# A nanobody against an XRE-family regulator, side chain by side chain

Our target is an XRE-family transcriptional regulator from Actinomycetota, or possibly one domain of it: MPTRPSQNDPERVSAWAAHRRTVGDNIRRLRISCGLTQEALALQSGVTRNVLLAVEHGRRGLLYERLFDIADALGVPASRLLDSHNESGEGLRTADSGDSAQPL

Our starting binder is this nanobody: QWQLVESGGGLVQAGGSLRLSCTASGFTERIISEGWYRQTAGNEREWVAFIAMDGYTFYADSVKGRFTISRDNAKNTVYLQMNSLKPEDTAVYYCATNTLGGGRIRRYWGQGTPVTVSS

Predicted complex (target, then binder):
């Protein structure tokens, strides 16, 4: 008889960790590309800064609703946050976090 | 008193090219990203392309390899170069500008520019 997969199944737990890393890496890369602090993204998306930090490092997941909120704040479809093939270097520049780039 | 002025739309035959422009002025908040969307009658706006502050870009699968988003920071202008146009690309195209100010992210929309691709 097939049974419900356990939350403690090592293969399932390993897959969850990989998914969390993918989503966290995508959020962090896009946030940095937009010149946003974790505080600014957290405020707009409605999560706390500490939650966002943990998500970006792959240490916790998100409810579906929060993923859409973060994607909307970043100006991309939520699918871009799930995509493990977001390795395009197209348009990527070396990090220049100059904060005075715009006119006063 | 912010403005987003779109231009470059029009009528073009299939296989042709157009370049859309969107010029931002009057924003007191820092622009952090821009995007292009499109809309056909009776449907919701569809995301097309995105460009982040550092120049990183994303595209919808339906336009990848045919469209290129770019930005001229000196002119506060974002472009959408549309090549190999298909009748399915017919839509009203909207630019969107996202800003950060006072710890808040806000999104602003242009009025739209029609693009018609005839077969």
């Amino acid at each position: 008889m097939p049974t419900r997969p356990s939350q403690n199944d090592p293969e399932r737990v390993s897959a969850w960790a990989a998914h969390r890393r993918t989503v966290g890496d995508n959020i962090r890369r896009l946030r940095i590309s937009c010149g946003l602090t974790q505080e600014a993204l957290a405020l707009q998306s409605g999560v706390t800064r500490n939650v966002l930090l943990a998500v970006e490092h792959g240490r916790r997941g998100l409810l579906y609703e929060r993923l859409f909120d973060i994607a909307d704040a970043l100006g991309v479809p939520a699918s871009r946050l799930l995509d493990s093939h977001n390795e395009s270097g197209e348009g990527l520049r070396t990090a220049d976090s100059g904060d005075s780039a715009q006119p006063l | 008193q912010w403005q987003l002025v779109e231009s470059g739309g029009g009528l073009v035959q299939a296989g042709g090219s157009l370049r859309l422009s969107c010029t931002a002025s009057g924003f007191t908040e820092r622009i952090i990203s821009e995007g292009w969307y499109r809309q056909t009658a009776g449907n919701e706006r569809e995301w097309v392309a995105f460009i982040a502050m550092d120049g990183y870009t994303f595209y919808a699968d339906s336009v990848k390899g045919r469209f290129t988003i770019s930005r001229d920071n000196a002119k506060n202008t974002v472009y959408l170069q549309m090549n190999s146009l298909k009748p399915e690309d017919t839509a009203v195209y909207y630019c969107a500008t996202n800003t950060l100010g006072g710890g808040r992210i806000r999104r602003y929309w242009g009025q739209g520019t029609p693009v018609t691709v005839s077969s």

Let's begin with the site. On the target, one stretch runs from L30 through S33, C34, G35 and L36 to Q44, and another runs from D72 through G75, V76 and P77 to R80. Both combine helix and loop, with nonpolar surface among polar groups. The nanobody meets them with all its binding loops, CDR1, CDR2 and CDR3, and with some framework. We number each chain sequentially, without an antibody numbering scheme.

Every structure and binding effect here comes from computation rather than measurement. We compare each variant with the baseline, meaning the best design up to that point.

## CDR2 around target S33

We begin with Y56K in the binder's CDR2, and predicted binding is far weaker. The tyrosine hydrogen-bonds to target R29 and rests against target S33, S88 and G89. With lysine, the nanobody cannot be placed reliably on the target. Losing the ring may cost packing, and a positive charge near R29 may add repulsion.

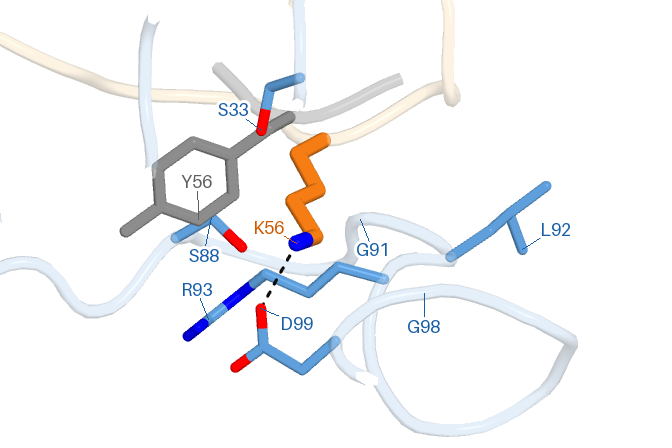
Y56K near target S33, S88 and L92, with the old side chain in gray, the new one in orange and target residues in blue. Only one of the repeated predictions is pictured each time, with dashes for its possible hydrogen bonds; the discussion ignores those that don't recur across predictions.

Y56D puts the opposite charge there, and it is predicted to bind worse than the baseline. You might expect aspartate to pair with target R29, but again no dependable pose emerges. Since both charges lose, the likelier lesson is that this position needs an uncharged packing surface.

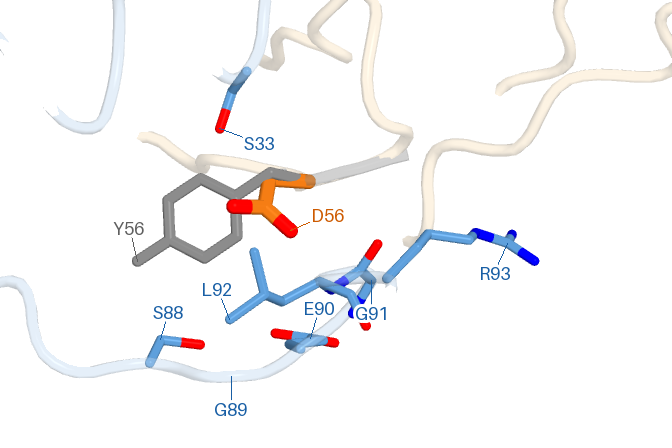
Y56D laid onto the earlier design's pose, near target S33, S88, G89 and E90.

With M53R, also in CDR2, predicted binding is stronger. Methionine only grazes target S33, whereas arginine lies against target C34 and forms a backbone-to-backbone hydrogen bond with S33. Notice that no salt bridge appears, so the gain may come from how the loop sits more than from the charge. We carry M53R forward in the baseline.

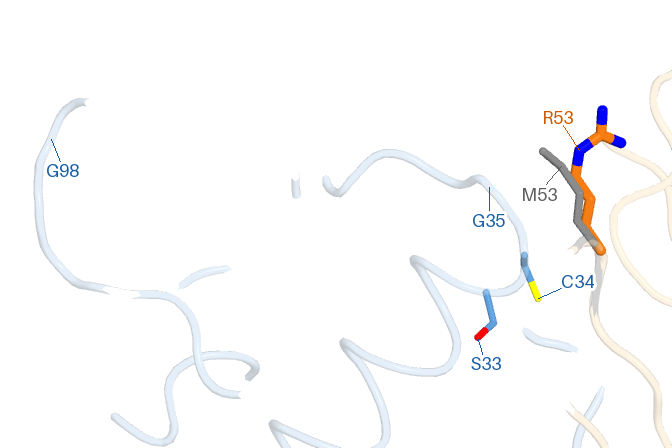
M53R beside target S33, C34 and G35.

F50I, at the start of CDR2, reduces predicted binding. Phenylalanine spans target L30, G75 and V76, while isoleucine keeps G75 and V76 but no longer reaches L30. Binder F58 also loses touch with target V76. In return, binder Y37 hydrogen-bonds to the target G75 backbone and binder A52 meets target C34, but these apparently cannot replace a ring that bridges both stretches of the site.

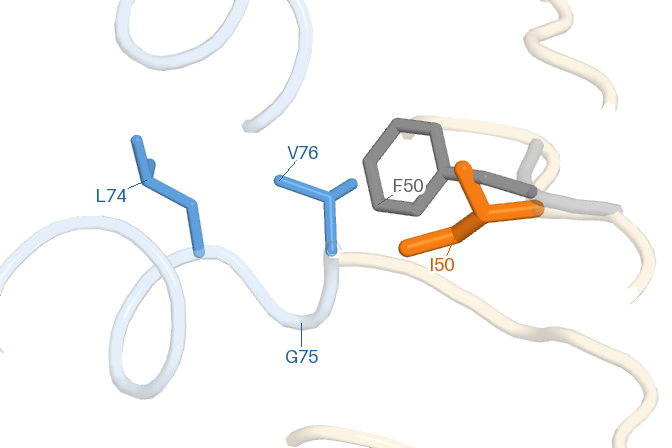
F50I near target L74, G75 and V76, with the old binder laid onto the new pose.

## CDR3 over target L36

Now we move to CDR3, where L100D leaves predicted binding about the same. Leucine lies against target L36, and so does aspartate. Burying a charge is usually expensive, so this tolerance suggests a partly exposed contact. The baseline keeps leucine.

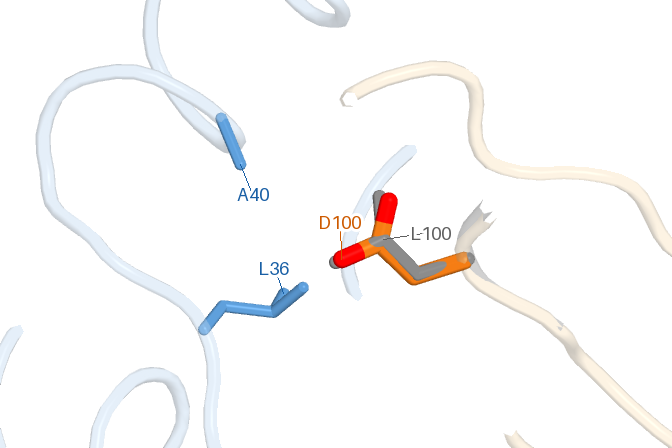
L100D near target L36 and A40, with the old binder laid onto the new pose.

Further along the loop, I105W is predicted to bind far worse. Isoleucine nestles among target L36, Q44 and A73, with a backbone hydrogen bond to Q44. The tryptophan variant has no convincing placement on the target. Its large, rigid ring may simply not fit the space.

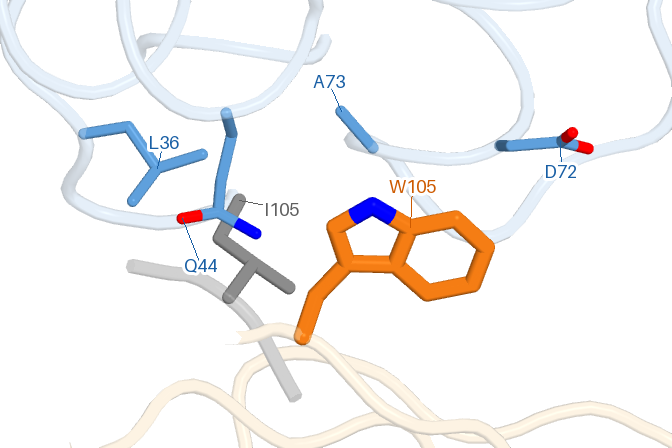
I105W among target L36, Q44, D72 and A73.

What about I105Q? Predicted binding is again much weaker, and again there is no trustworthy pose to inspect. Glutamine is slimmer than tryptophan, but it would bring a polar amide to the nonpolar side chains of target L36 and A73. Together, these variants suggest that position 105 needs both modest size and hydrophobic character.

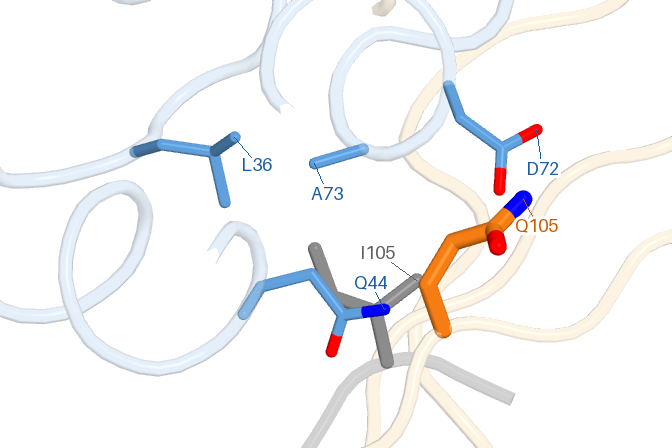
I105Q among target L36, Q44, D72 and A73.

## CDR2 along target S33 to G35

Back in CDR2, A52L sharply reduces predicted binding. Alanine sets its methyl group against target S33, and with leucine the model finds no reliable arrangement of the complex. Binder R53 and D54 both bond to the S33 backbone, so extra bulk next door could push the loop out of reach.

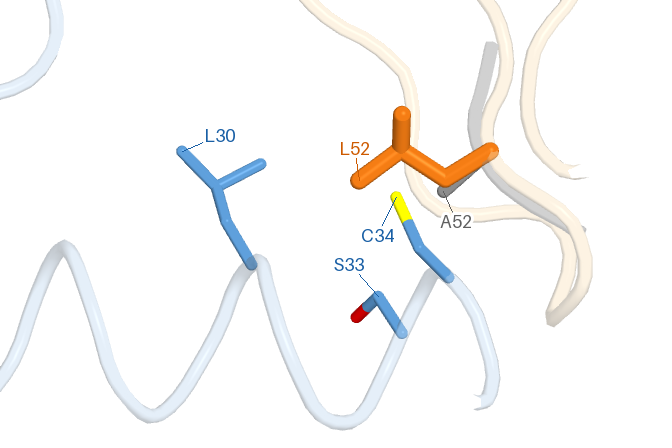
A52L laid onto the earlier design's pose, near target L30, S33 and C34.

A52Y is likewise predicted to bind far worse. Tyrosine offers a ring and a hydroxyl in place of the small contact with target S33, yet the pose is uncertain here too. What leucine and tyrosine share is bulk, which points to a lack of room. Alanine stays.

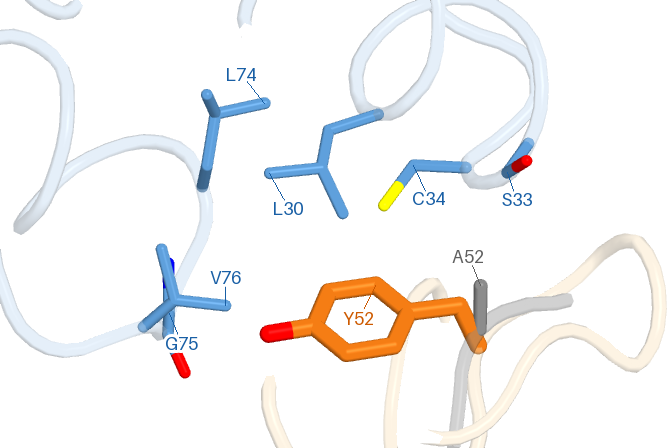
A52Y laid onto the earlier design's pose, near target L30, S33, C34 and V76.

For D54Y, predicted binding is weaker. Aspartate touches target S33 and hydrogen-bonds to it, in addition to the bond between their backbones. Tyrosine keeps the backbone bond and the packing and extends to target G35, while binder A52 picks up target C34. But the additional hydrogen bond to S33 is gone, and it seems to be worth more than the added surface.

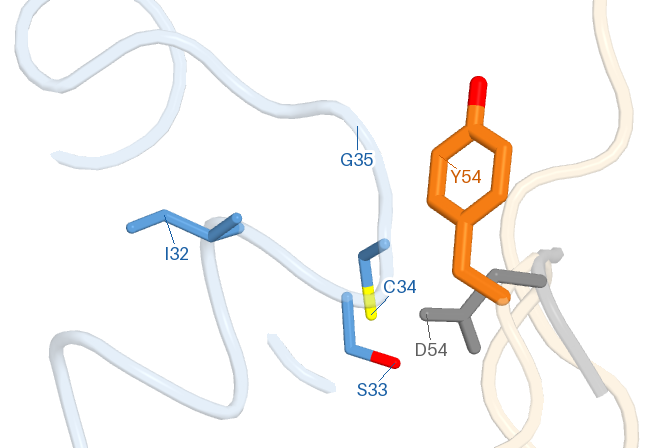
D54Y beside target I32, S33, C34 and G35.

## CDR3 near target D72

R107E reverses a charge in CDR3, and predicted binding is reduced. In the starting design, this arginine forms a salt bridge with target D72, although in the current baseline it only brushes target D72 and G75. Glutamate makes no lasting contact, and the nanobody shifts. Repulsion from D72 is plausible, but the arginine's light contact makes that a tentative reading.

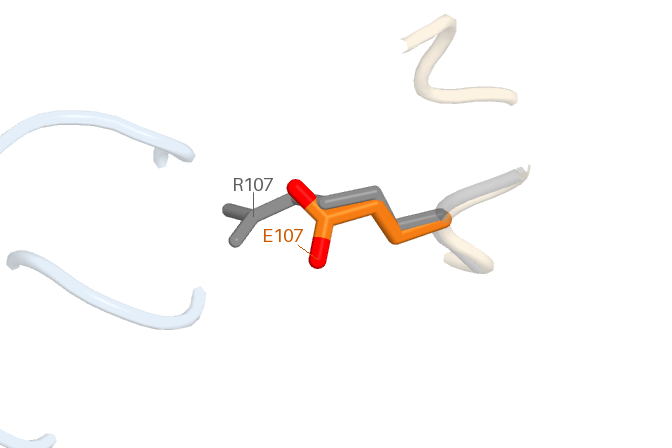
R107E with the old binder laid onto the new pose and no target residue close enough to draw.

## CDR1 and CDR2 along target R29 to L36

In CDR1, I32M leaves predicted binding essentially unchanged. Methionine covers target C34 and L36, just as isoleucine does. The pose moves, with binder L100 gaining contact with target A40 and binder Y56 losing contact with target R29. Those changes may offset each other, and we keep isoleucine.

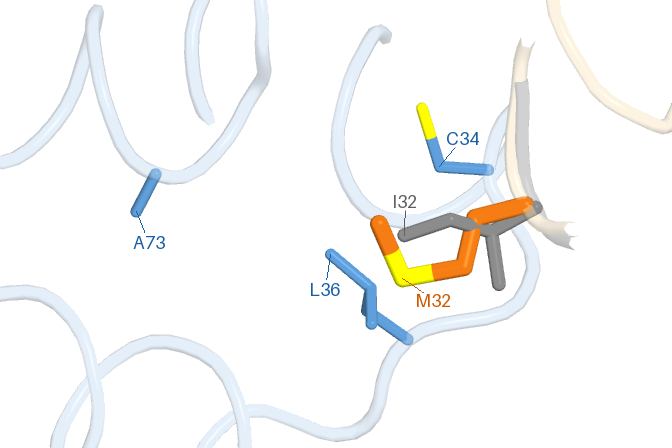
I32M near target C34, L36 and A73, with the old binder laid onto the new pose.

In CDR2, Y56L is predicted to bind far better. In this baseline the tyrosine leans on target R29, whereas leucine settles against target L30 and S33. A compact, nonpolar side chain appears to suit this face of the helix, which also fits the losses with lysine and aspartate. So poor substitutions at a position need not mean that the original residue is the best one. Y56L joins M53R in the baseline.

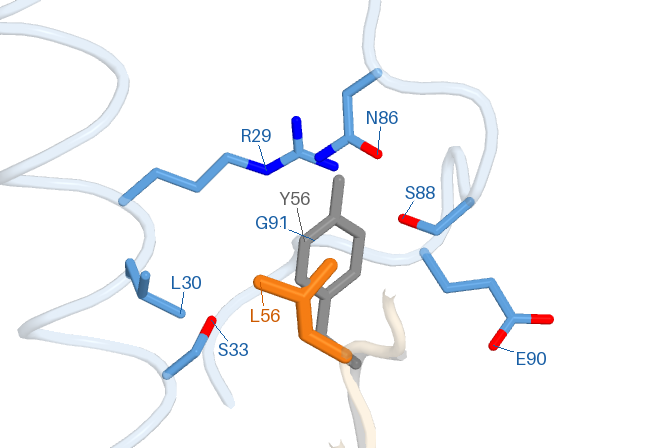
Y56L near target R29, L30 and S33, with the old binder laid onto the new pose.

With I32L in CDR1, predicted binding holds about level. Leucine preserves the contacts with target C34 and L36. Isoleucine, methionine and leucine all serve here, suggesting that this patch accepts medium-sized nonpolar side chains of different shapes. The baseline does not change.

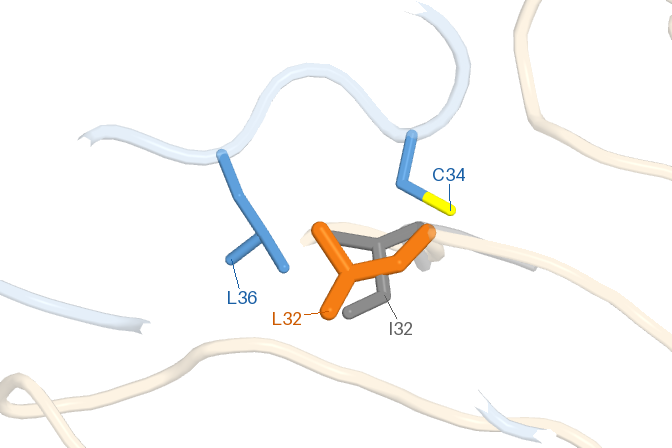
I32L against target C34 and L36.

L56F puts a ring back into CDR2, and predicted binding is weaker. Phenylalanine gives up leucine's contacts with target L30 and S33 and lies against target L92 instead. Binder Y59 gains a backbone hydrogen bond to target R80, without making up the difference. Since phenylalanine and tyrosine both trail leucine, the drawback is probably the ring's size or shape, and not just tyrosine's hydroxyl.

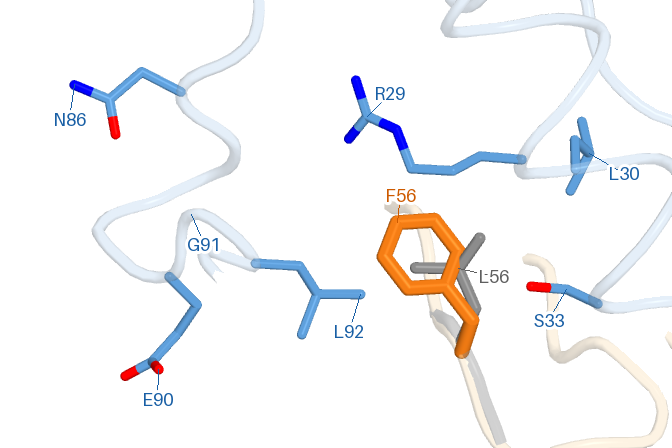
L56F near target R29, L30, S33 and L92.

## CDR1 and CDR3 near target G35 and A40

R30L, in the binder's CDR1, makes little difference to predicted binding. Arginine donates a hydrogen bond to the backbone of target G35. Leucine finds no consistent partner, and the pose shifts. That bond apparently adds little, perhaps because water can satisfy the same groups. We retain arginine.

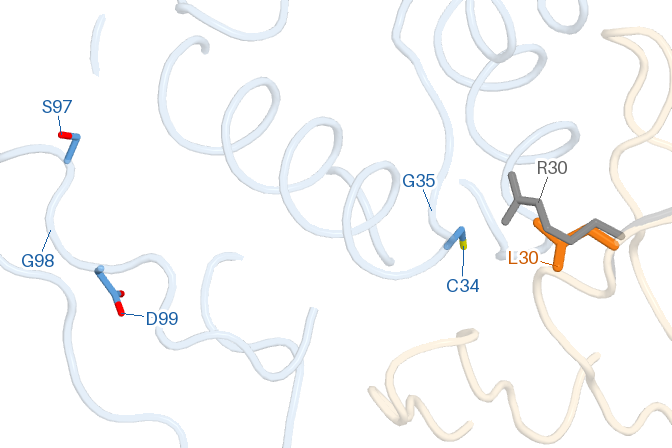
Binder mutation R30L near target C34, G35 and D99.

G103E adds a side chain in CDR3, and predicted binding is about unchanged. Glycine skims target A40 and L43, while glutamate rests against target E39 and A40. Any benefit from the fuller contact may be cancelled by bringing acidic groups together. Glycine stays.

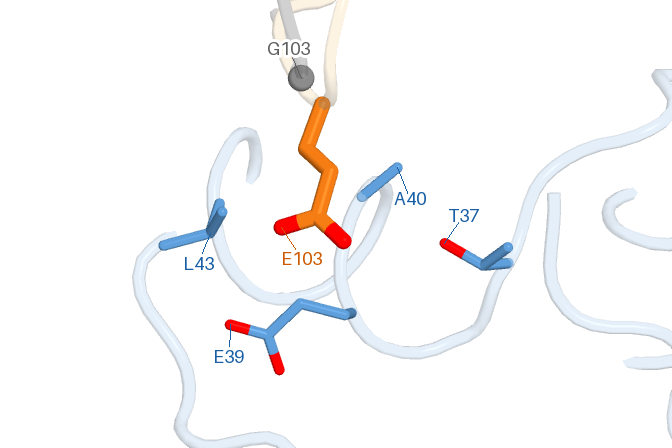
G103E near target T37, E39, A40 and L43.

Back in CDR1, R30I is predicted to bind about as well as the baseline. The hydrogen bond to target G35 disappears, and isoleucine makes no stable contact in its place. This agrees with the leucine variant in suggesting that binder position 30 contributes little, and we do not carry the mutation forward.

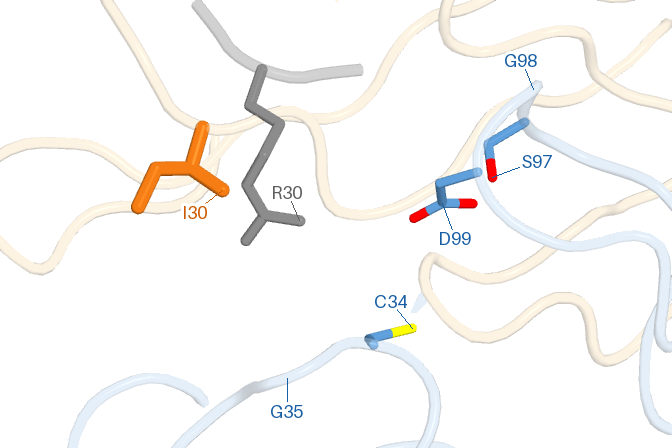
Binder mutation R30I near target C34, G35 and D99.

## CDR2 between target L30 and R80

With F58L in CDR2, predicted binding is improved. Both phenylalanine and leucine sit against target L30 and R80, so the residue's own contacts do not explain the gain. Next door, however, binder Y59 gains a backbone hydrogen bond to R80, and the smaller side chain may let that backbone approach. The same bond appears with L56F, so it does not guarantee an improvement by itself. We keep F58L.

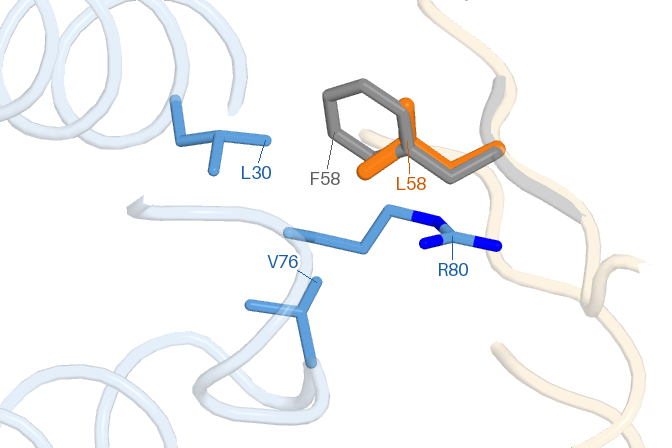
F58L near target L30, V76 and R80, with the old binder laid onto the new pose.

## The interface as a whole

The best design combines M53R, Y56L and F58L, all in CDR2. It is predicted to bind far better than the starting nanobody, and its interface is modelled with confidence.

Here is its sequence: QWQLVESGGGLVQAGGSLRLSCTASGFTERIISEGWYRQTAGNEREWVAFIARDGLTLYADSVKGRFTISRDNAKNTVYLQMNSLKPEDTAVYYCATNTLGGGRIRRYWGQGTPVTVSS

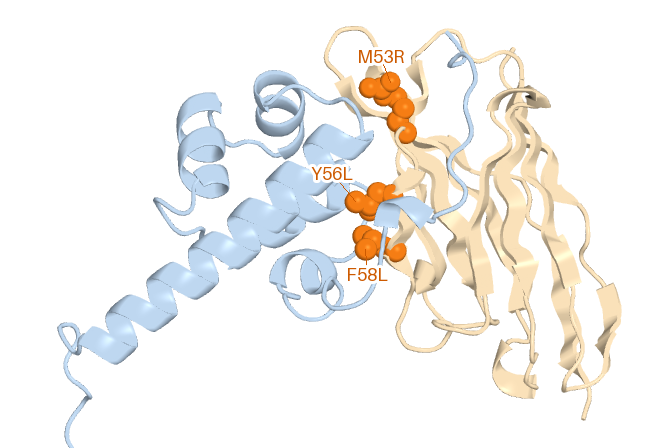
The whole final complex, with the target in pale blue, the binder in pale orange and the side chains that differ from the start as orange spheres.

So what does this target want from a binder? Above all, the predictions favor a CDR2 that fits closely around target L30, S33 and C34. That means a small alanine at binder position 52, arginine at 53 with its backbone bonded to S33, and aspartate at 54 to hydrogen-bond to the same serine. They favor leucine over the aromatic residues tried at 56 and 58. In the final complex, binder L56 touches target S33 and L92, and binder L58 touches target L30 and R80. At binder position 50, by contrast, they prefer phenylalanine to isoleucine, probably for its reach.

In CDR3, the predictions favor a compact, hydrophobic isoleucine at 105, against target L36, Q44 and A73. They prefer arginine to glutamate at 107, where the final design forms a salt bridge with target D72. Binder position 32 accepts several medium-sized nonpolar residues, and positions 30, 100 and 103 tolerate the mutations tried without gaining from them. In the framework, binder W47 lies against target P77 and R80, and binder D61 pairs with R80, though no variant tests their importance.

The changes to avoid in the binder, according to these predictions, are bulk at 52, a large ring or a polar amide at 105, a charge at 56, a negative charge at 107, and giving up either the ring at 50 or aspartate's hydrogen bond at 54.